Side-chain recognition between a minibinder and a YD repeat-containing protein

The target, a YD repeat-containing protein from Gemmataceae or possibly one domain of it: MAICVQCLDRLVEVRDDSGETVKRYAYDGLHRRISEIADGVTTDFYYSSSWQVLEERVGGQTTVQYVWSPVYVDALILRDRDSDGDWTLEERLWVVQDANFNVTALMDNSGEVVERYVYDPFGLATVLDASWNILAGSAFAWVYLHQGGRFDATSRRDIHDTAFAPAPSCSPSARPQQLQ

The starting binder, 74 residues long: SRFDELVREFIKLLAPFLSRLKKKKPKLTLVINDVEPERDKGDEYIFFDITVAFKSDDDGVVFVFVFRIYFNKN

Structure prediction before any mutation:
Amino acid sequence: MAICVQCLDRLVEVRDDSGETVKRYAYDGLHRRISEIADGVTTDFYYSSSWQVLEERVGGQTTVQYVWSPVYVDALILRDRDSDGDWTLEERLWVVQDANFNVTALMDNSGEVVERYVYDPFGLATVLDASWNILAGSAFAWVYLHQGGRFDATSRRDIHDTAFAPAPSCSPSARPQQLQ
Amino acid sequence: SRFDELVREFIKLLAPFLSRLKKKKPKLTLVINDVEPERDKGDEYIFFDITVAFKSDDDGVVFVFVFRIYFNKN
């Protein structure tokens, strides 16, 4: 007798209308997204034991580092990024979150707000400047928005939309960050 | 048969998956469905990979997913 014990769905590829690959996604044996490949560029993701992205690398070189709270898995503290391509992480942005870990503002090292986010009831973010003017998108390529989720513009899904079930069981799947 | 069981389990998964997907992409049409051979996952489980591709009617963009379905060996 066969019984389904675990079922997973993973986005692996997006193609344009001509059949050309726009973005490809790779996963590890724990079904975490470990790389994205777009325009011939591979970005690799490195995770904490709590499934938080700690680092992004391109061509083996670190381009982004994140610092997360040791207390709450969705509590992002800051991002360091190589913003000019010189392989130093010169851009530090400090994160302001609400009680549900929605990112509401980014601050620079002098404590000044540089970008803001407001959310509709369904979690769709509007990007704003420091003076509350609407922007077409983030000036800082900011991707951690609603409830600790990492937004992917190509699929228009955050990483939390990909279901992951733990080791073999018939229980409904849940994101690991929410199981703590 | 094992194929009939696989089809039933895939159908059970498809409806809630399509519901989640169509909230973000409401005009999707299934264009490809390919089933990989049975794979062994150690002594307790086997699995099948089902590749599913959906085409957006609005812009022709194709989204390719893999469903992995595990069964007990007994």

The site centers on target strand residues I3 to R15. The binder's third strand pairs with them through backbone hydrogen bonds from V62, V64, V66, R68 and Y70. In its first helix, E9, L13 and F17 rest on target C4, C7 and D9, respectively. Every structure and outcome here comes from a prediction model, and none from experiment. Each variant is compared with the baseline, the best design up to that point.

L21→F/Y70→W seems, in the prediction, to hurt binding severely. Binder L21 has no stable target contact, whereas Y70 pairs with the backbone of target V5 and Q6 and lies against Q6. The variant cannot be placed reliably, and neither mutation can be singled out.

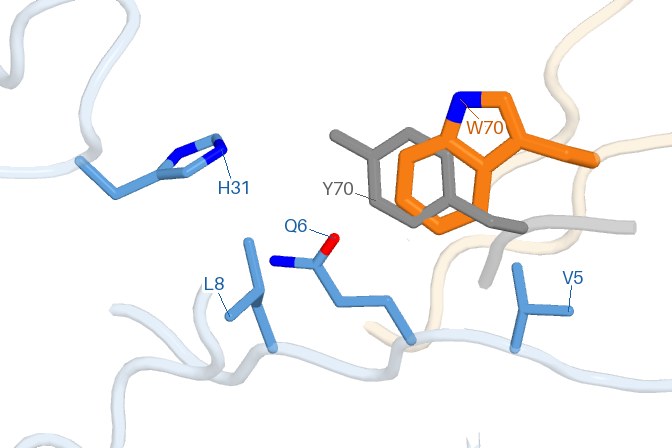
Y70→W overlaid on the earlier pose, with the old side chain gray, the new one orange, and target V5, Q6, L8 and H31 blue. The close-ups each come from a single predicted structure, whose polar contacts are dashed; only those that persist from model to model count as bonds in the text.

Set against the baseline, F17→E/Y70→F is predicted to bind far more weakly. No dependable pose emerges. Replacing F17 with a carboxylate beside target D9 could cause repulsion, but Y70 loses its hydroxyl at the same time.

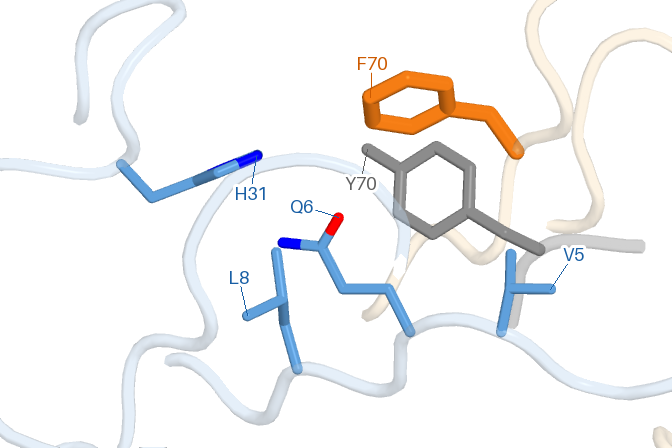
Y70→F overlaid on the earlier pose, near target V5, Q6, L8 and H31.

Following E9→I, the complex shows greatly impaired predicted binding. Binder E9 lies against target C4, and isoleucine leaves the pose uncertain. A β-branched residue may suit this helix poorly.

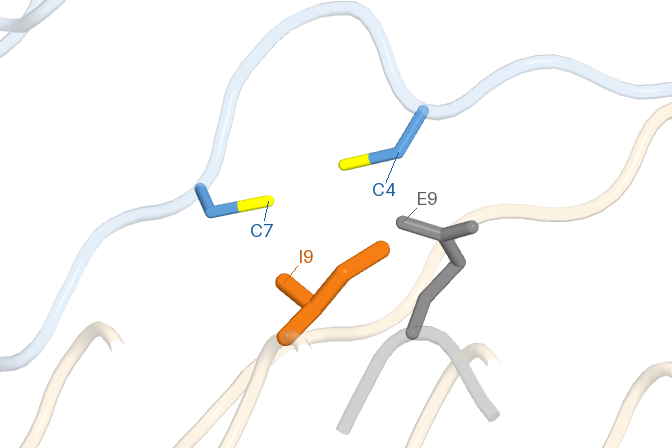
E9→I overlaid on the earlier pose, near target C4 and C7.

Introducing E5→I/N72→L is expected to lower binding sharply. Binder E5 only grazes target A2, and N72 grazes A2, I3 and V5. Such faint contacts do not explain why the model now fails to settle on a pose.

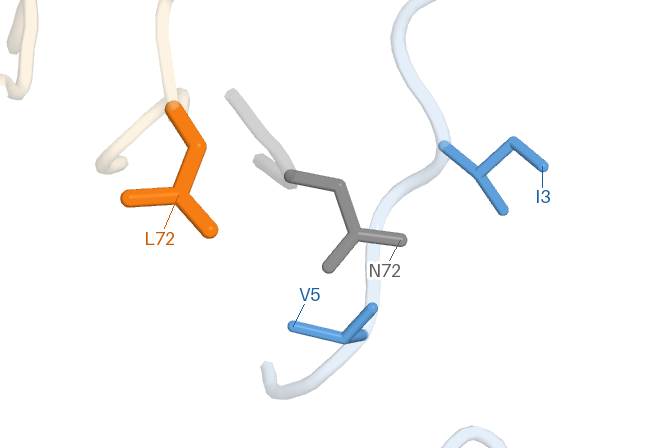
N72→L overlaid on the earlier pose, near target I3 and V5.

Per the model, binding after V61→K moves far downward. Binder V61 brushes target V14 and R15, and the variant has no reliable placement. Lysine may support the strand less well than valine.

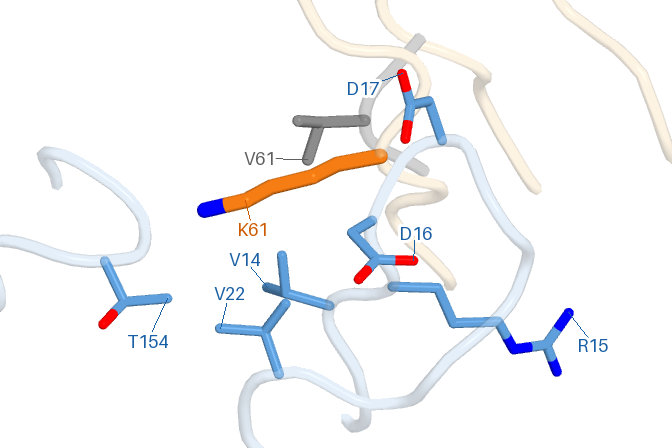
V61→K overlaid on the earlier pose, near target V14, R15, D16 and D17.

F65→Y/R68→E appears to help predicted binding. Binder R68 puts a positive charge near target R10. Glutamate instead forms a salt bridge with R10 and a hydrogen bond to target H31, while keeping the backbone bond to L8. Y65 covers target R10 and L11 as phenylalanine did. Elsewhere, binder F17 leaves target D9, and binder K25 is no longer near the like-charged R156. Charge reversal is the likely benefit, though it is not tested alone. Both mutations enter the baseline.

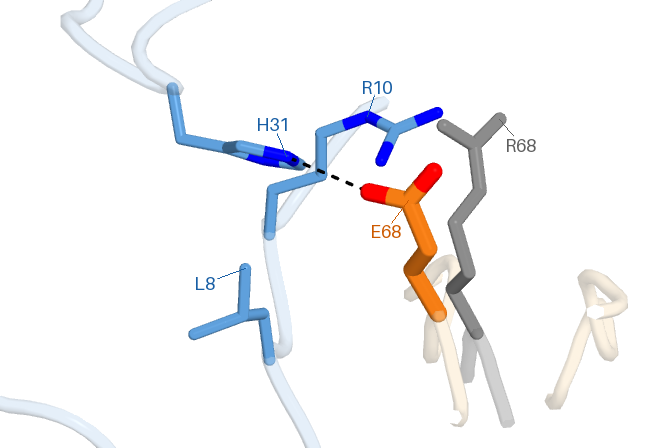
R68→E with target L8, R10 and H31.

Compared with this baseline, R20→W/D59→L has far inferior modelled binding. Binder R20 skims the target loop from T162 to A165, and D59 skims target D17. Both charges give way to hydrophobic groups, which may be poorly accommodated, but the pose is too uncertain to tell.

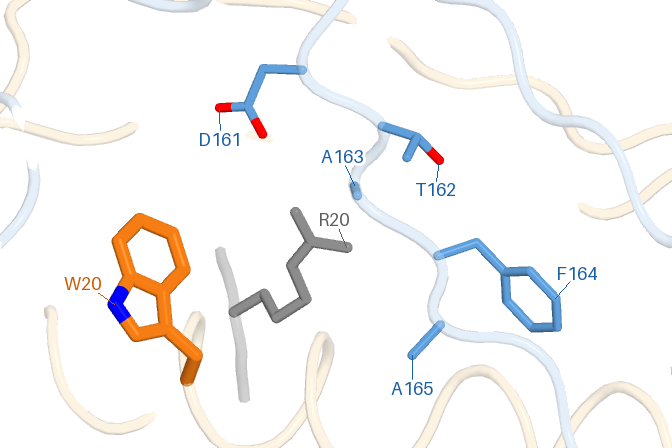
R20→W overlaid on the earlier pose, near target D161 through A165.

After K41→E, computed binding is essentially unchanged. Neither residue at this binder loop position holds a target contact, which probably explains the tolerance. Binder Y70 gains a contact with target P176, but the baseline stays as it is.

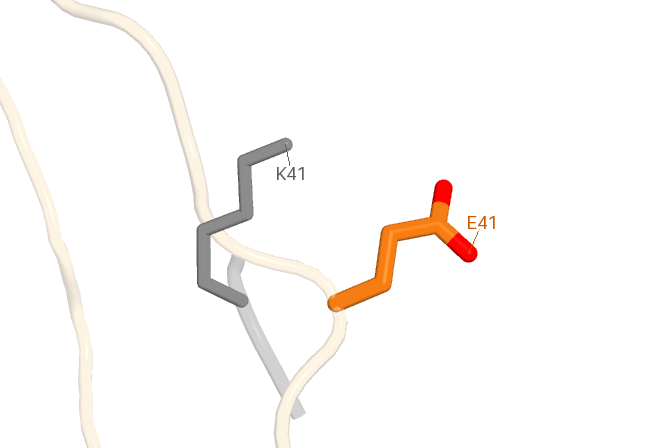
K41→E, with no target residue close enough to be drawn.

Introducing L21→F alone is predicted to raise binding. In the current baseline, L21 rests on target A163. The pose shifts, F21 meets target R157, and binder F17 returns to target D9. An aromatic ring can lie favorably along an arginine side chain, which may contribute. The mutation is kept, and it casts suspicion on Y70→W in the first variant, although the background differs.

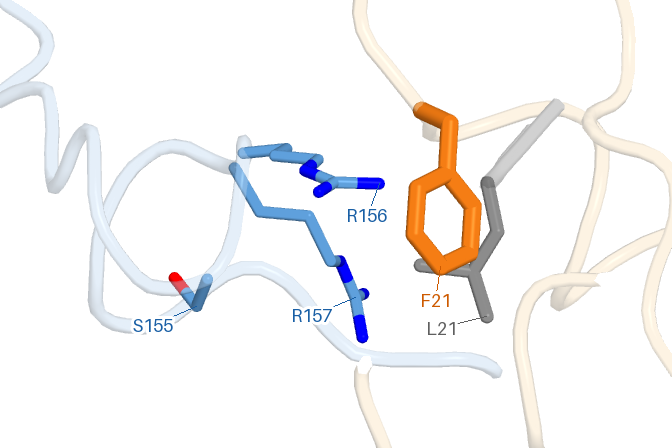
L21→F near target S155, R156 and R157, with the old binder overlaid on the new pose.

Modelled binding moves downward with V61→K/F67→T/I69→A. In a shifted pose, K61 forms a salt bridge with target D158. T67 trades the phenylalanine's packing on target C7 and D9 for contact with L8 and hydrogen bonds to the Q6 and C7 backbone. Position 69 moves from target C4 to V5. Binder F10, F54 and Y65 gain contacts, while L13, F17 and Y45 lose theirs. The new interactions apparently fail to repay the lost hydrophobic bulk, and the variant is dropped.

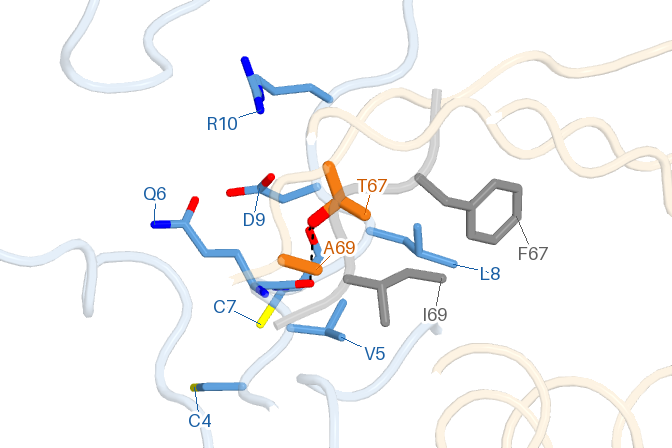
F67→T/I69→A along target C4 through R10.

S56→E seems to weaken binding in the model. Serine and glutamate both only graze target R156, so no salt bridge results, and binder F21 loses target R157. That loss may matter, but the contacts give no firm explanation. Serine stays.

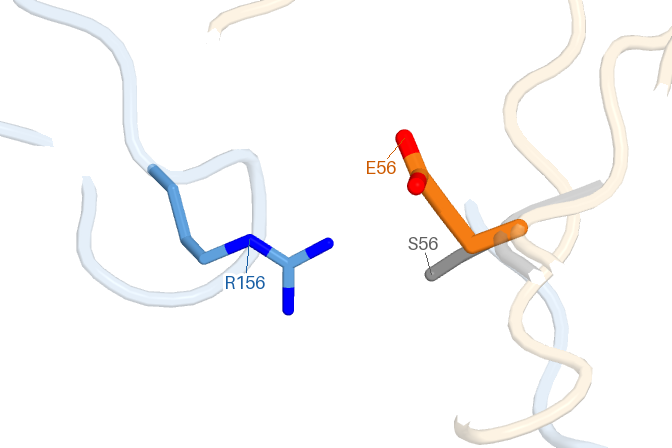
S56→E beside target R156.

Against the baseline, F3→E/K23→G/N72→Q shows superior predicted binding. Binder position 3 is off the interface before and after, and G23 gives up a faint contact with target F122. Where N72 merely brushed the target, Q72 makes a backbone hydrogen bond with I3 and lies against V5. Binder N74 also bonds to the backbone of target M1. As the pose shifts, binder L13 moves from target C7 to C4, and F21 leaves R157. Longer strand pairing plausibly explains the gain, though no mutation is isolated. All three are carried forward.

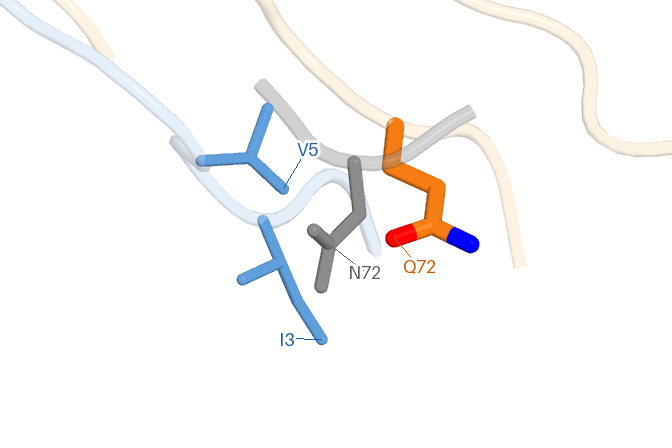
N72→Q with target I3 and V5.

Following V64→I/Y70→W, the complex shows about the same predicted binding. Both positions keep their backbone bonds. I64 reaches beyond target V12 and E13 to R15, W70 reaches beyond Q6 to L8, and binder F63 picks up target L11. The added contact brings no net benefit, and the baseline stands.

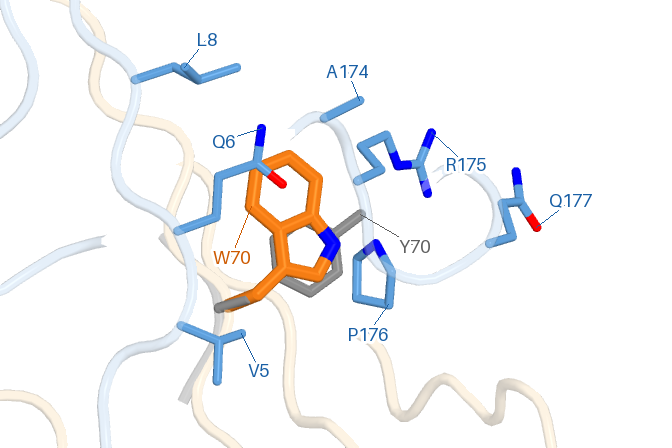
Y70→W near target V5, Q6, L8 and P176.

Introducing V62→I/V64→I is expected to lower binding. I62 keeps the backbone bond to target R15, and I64 again reaches that residue. The pose shifts: binder L13 returns from target C4 to C7, R20 bonds to the D161 backbone, F21 regains R157, and N74 loses M1. The larger side chains may disturb the far end of the pairing. Neither is kept.

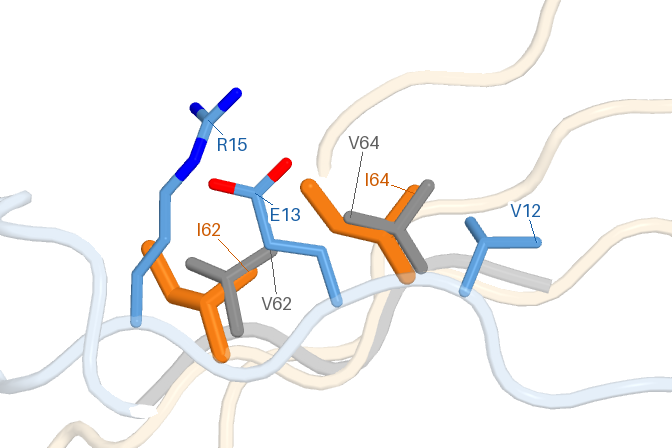
V62→I/V64→I with target V12, E13 and R15.

According to the model, binding after Y70→W alone moves steeply downward. The backbone bonds to target V5 and Q6 persist, W70 adds contact with L8, and binder F63 gains L11, but the pose shifts. These contacts explain neither the drop nor why the same mutation is tolerated alongside V64→I. Tyrosine stays.

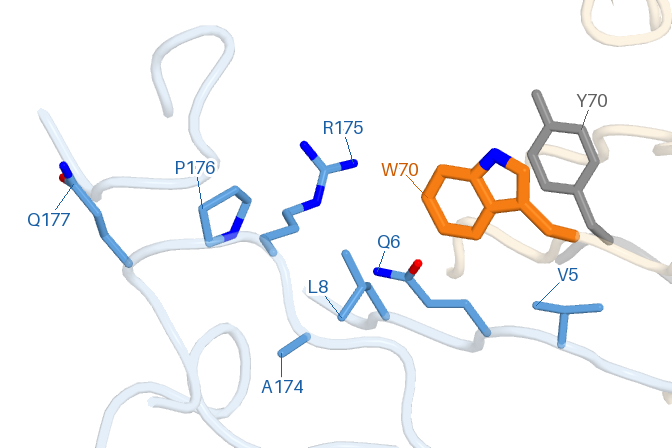
Y70→W near target V5, Q6, L8 and A174 through Q177.

The best design carries F3→E/L21→F/K23→G/F65→Y/R68→E/N72→Q. It has a confidently modelled interface and is predicted to bind far better than the starting design.

Its sequence: SREDELVREFIKLLAPFLSRFKGKKPKLTLVINDVEPERDKGDEYIFFDITVAFKSDDDGVVFVYVFEIYFQKN

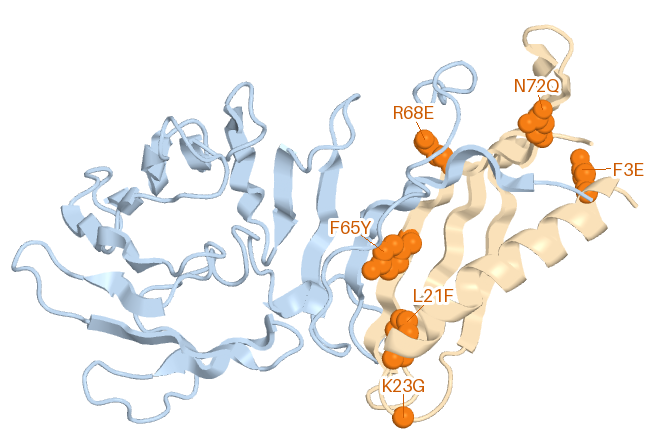
The whole final complex, with the target pale blue, the binder pale orange, and side chains that differ from the start as orange spheres.

The predictions favor a long binder strand that pairs with the target from R15 to I3 through V62, V64, V66, E68, Y70 and Q72, with N74 reaching target M1. Position 68 appears best served by an acid facing target R10. Valine suffices at 62 and 64, and tyrosine is the safest choice at 70. Aromatic residues at 63, 65, 67 and 71 supply packing along the target strand, joined by Y45 on target V5. From the helix, L13 covers target C4, F17 meets F164, and R20 forms a salt bridge with D161. Phenylalanine is favored at 21, although its contact with R157 does not last.

The predictions disfavor isoleucine at binder position 9, glutamate at 56, lysine at 61 and, in most settings tried, tryptophan at 70. Less certainly, because these mutations come in groups, they also discourage shrinking F67 and I69, placing an acid at 17, and replacing the polar residues at 5, 20, 59 and 72 with hydrophobic ones. Complementary charge and extended backbone pairing accompany predicted gains, whereas additional side-chain contact is no guarantee of one.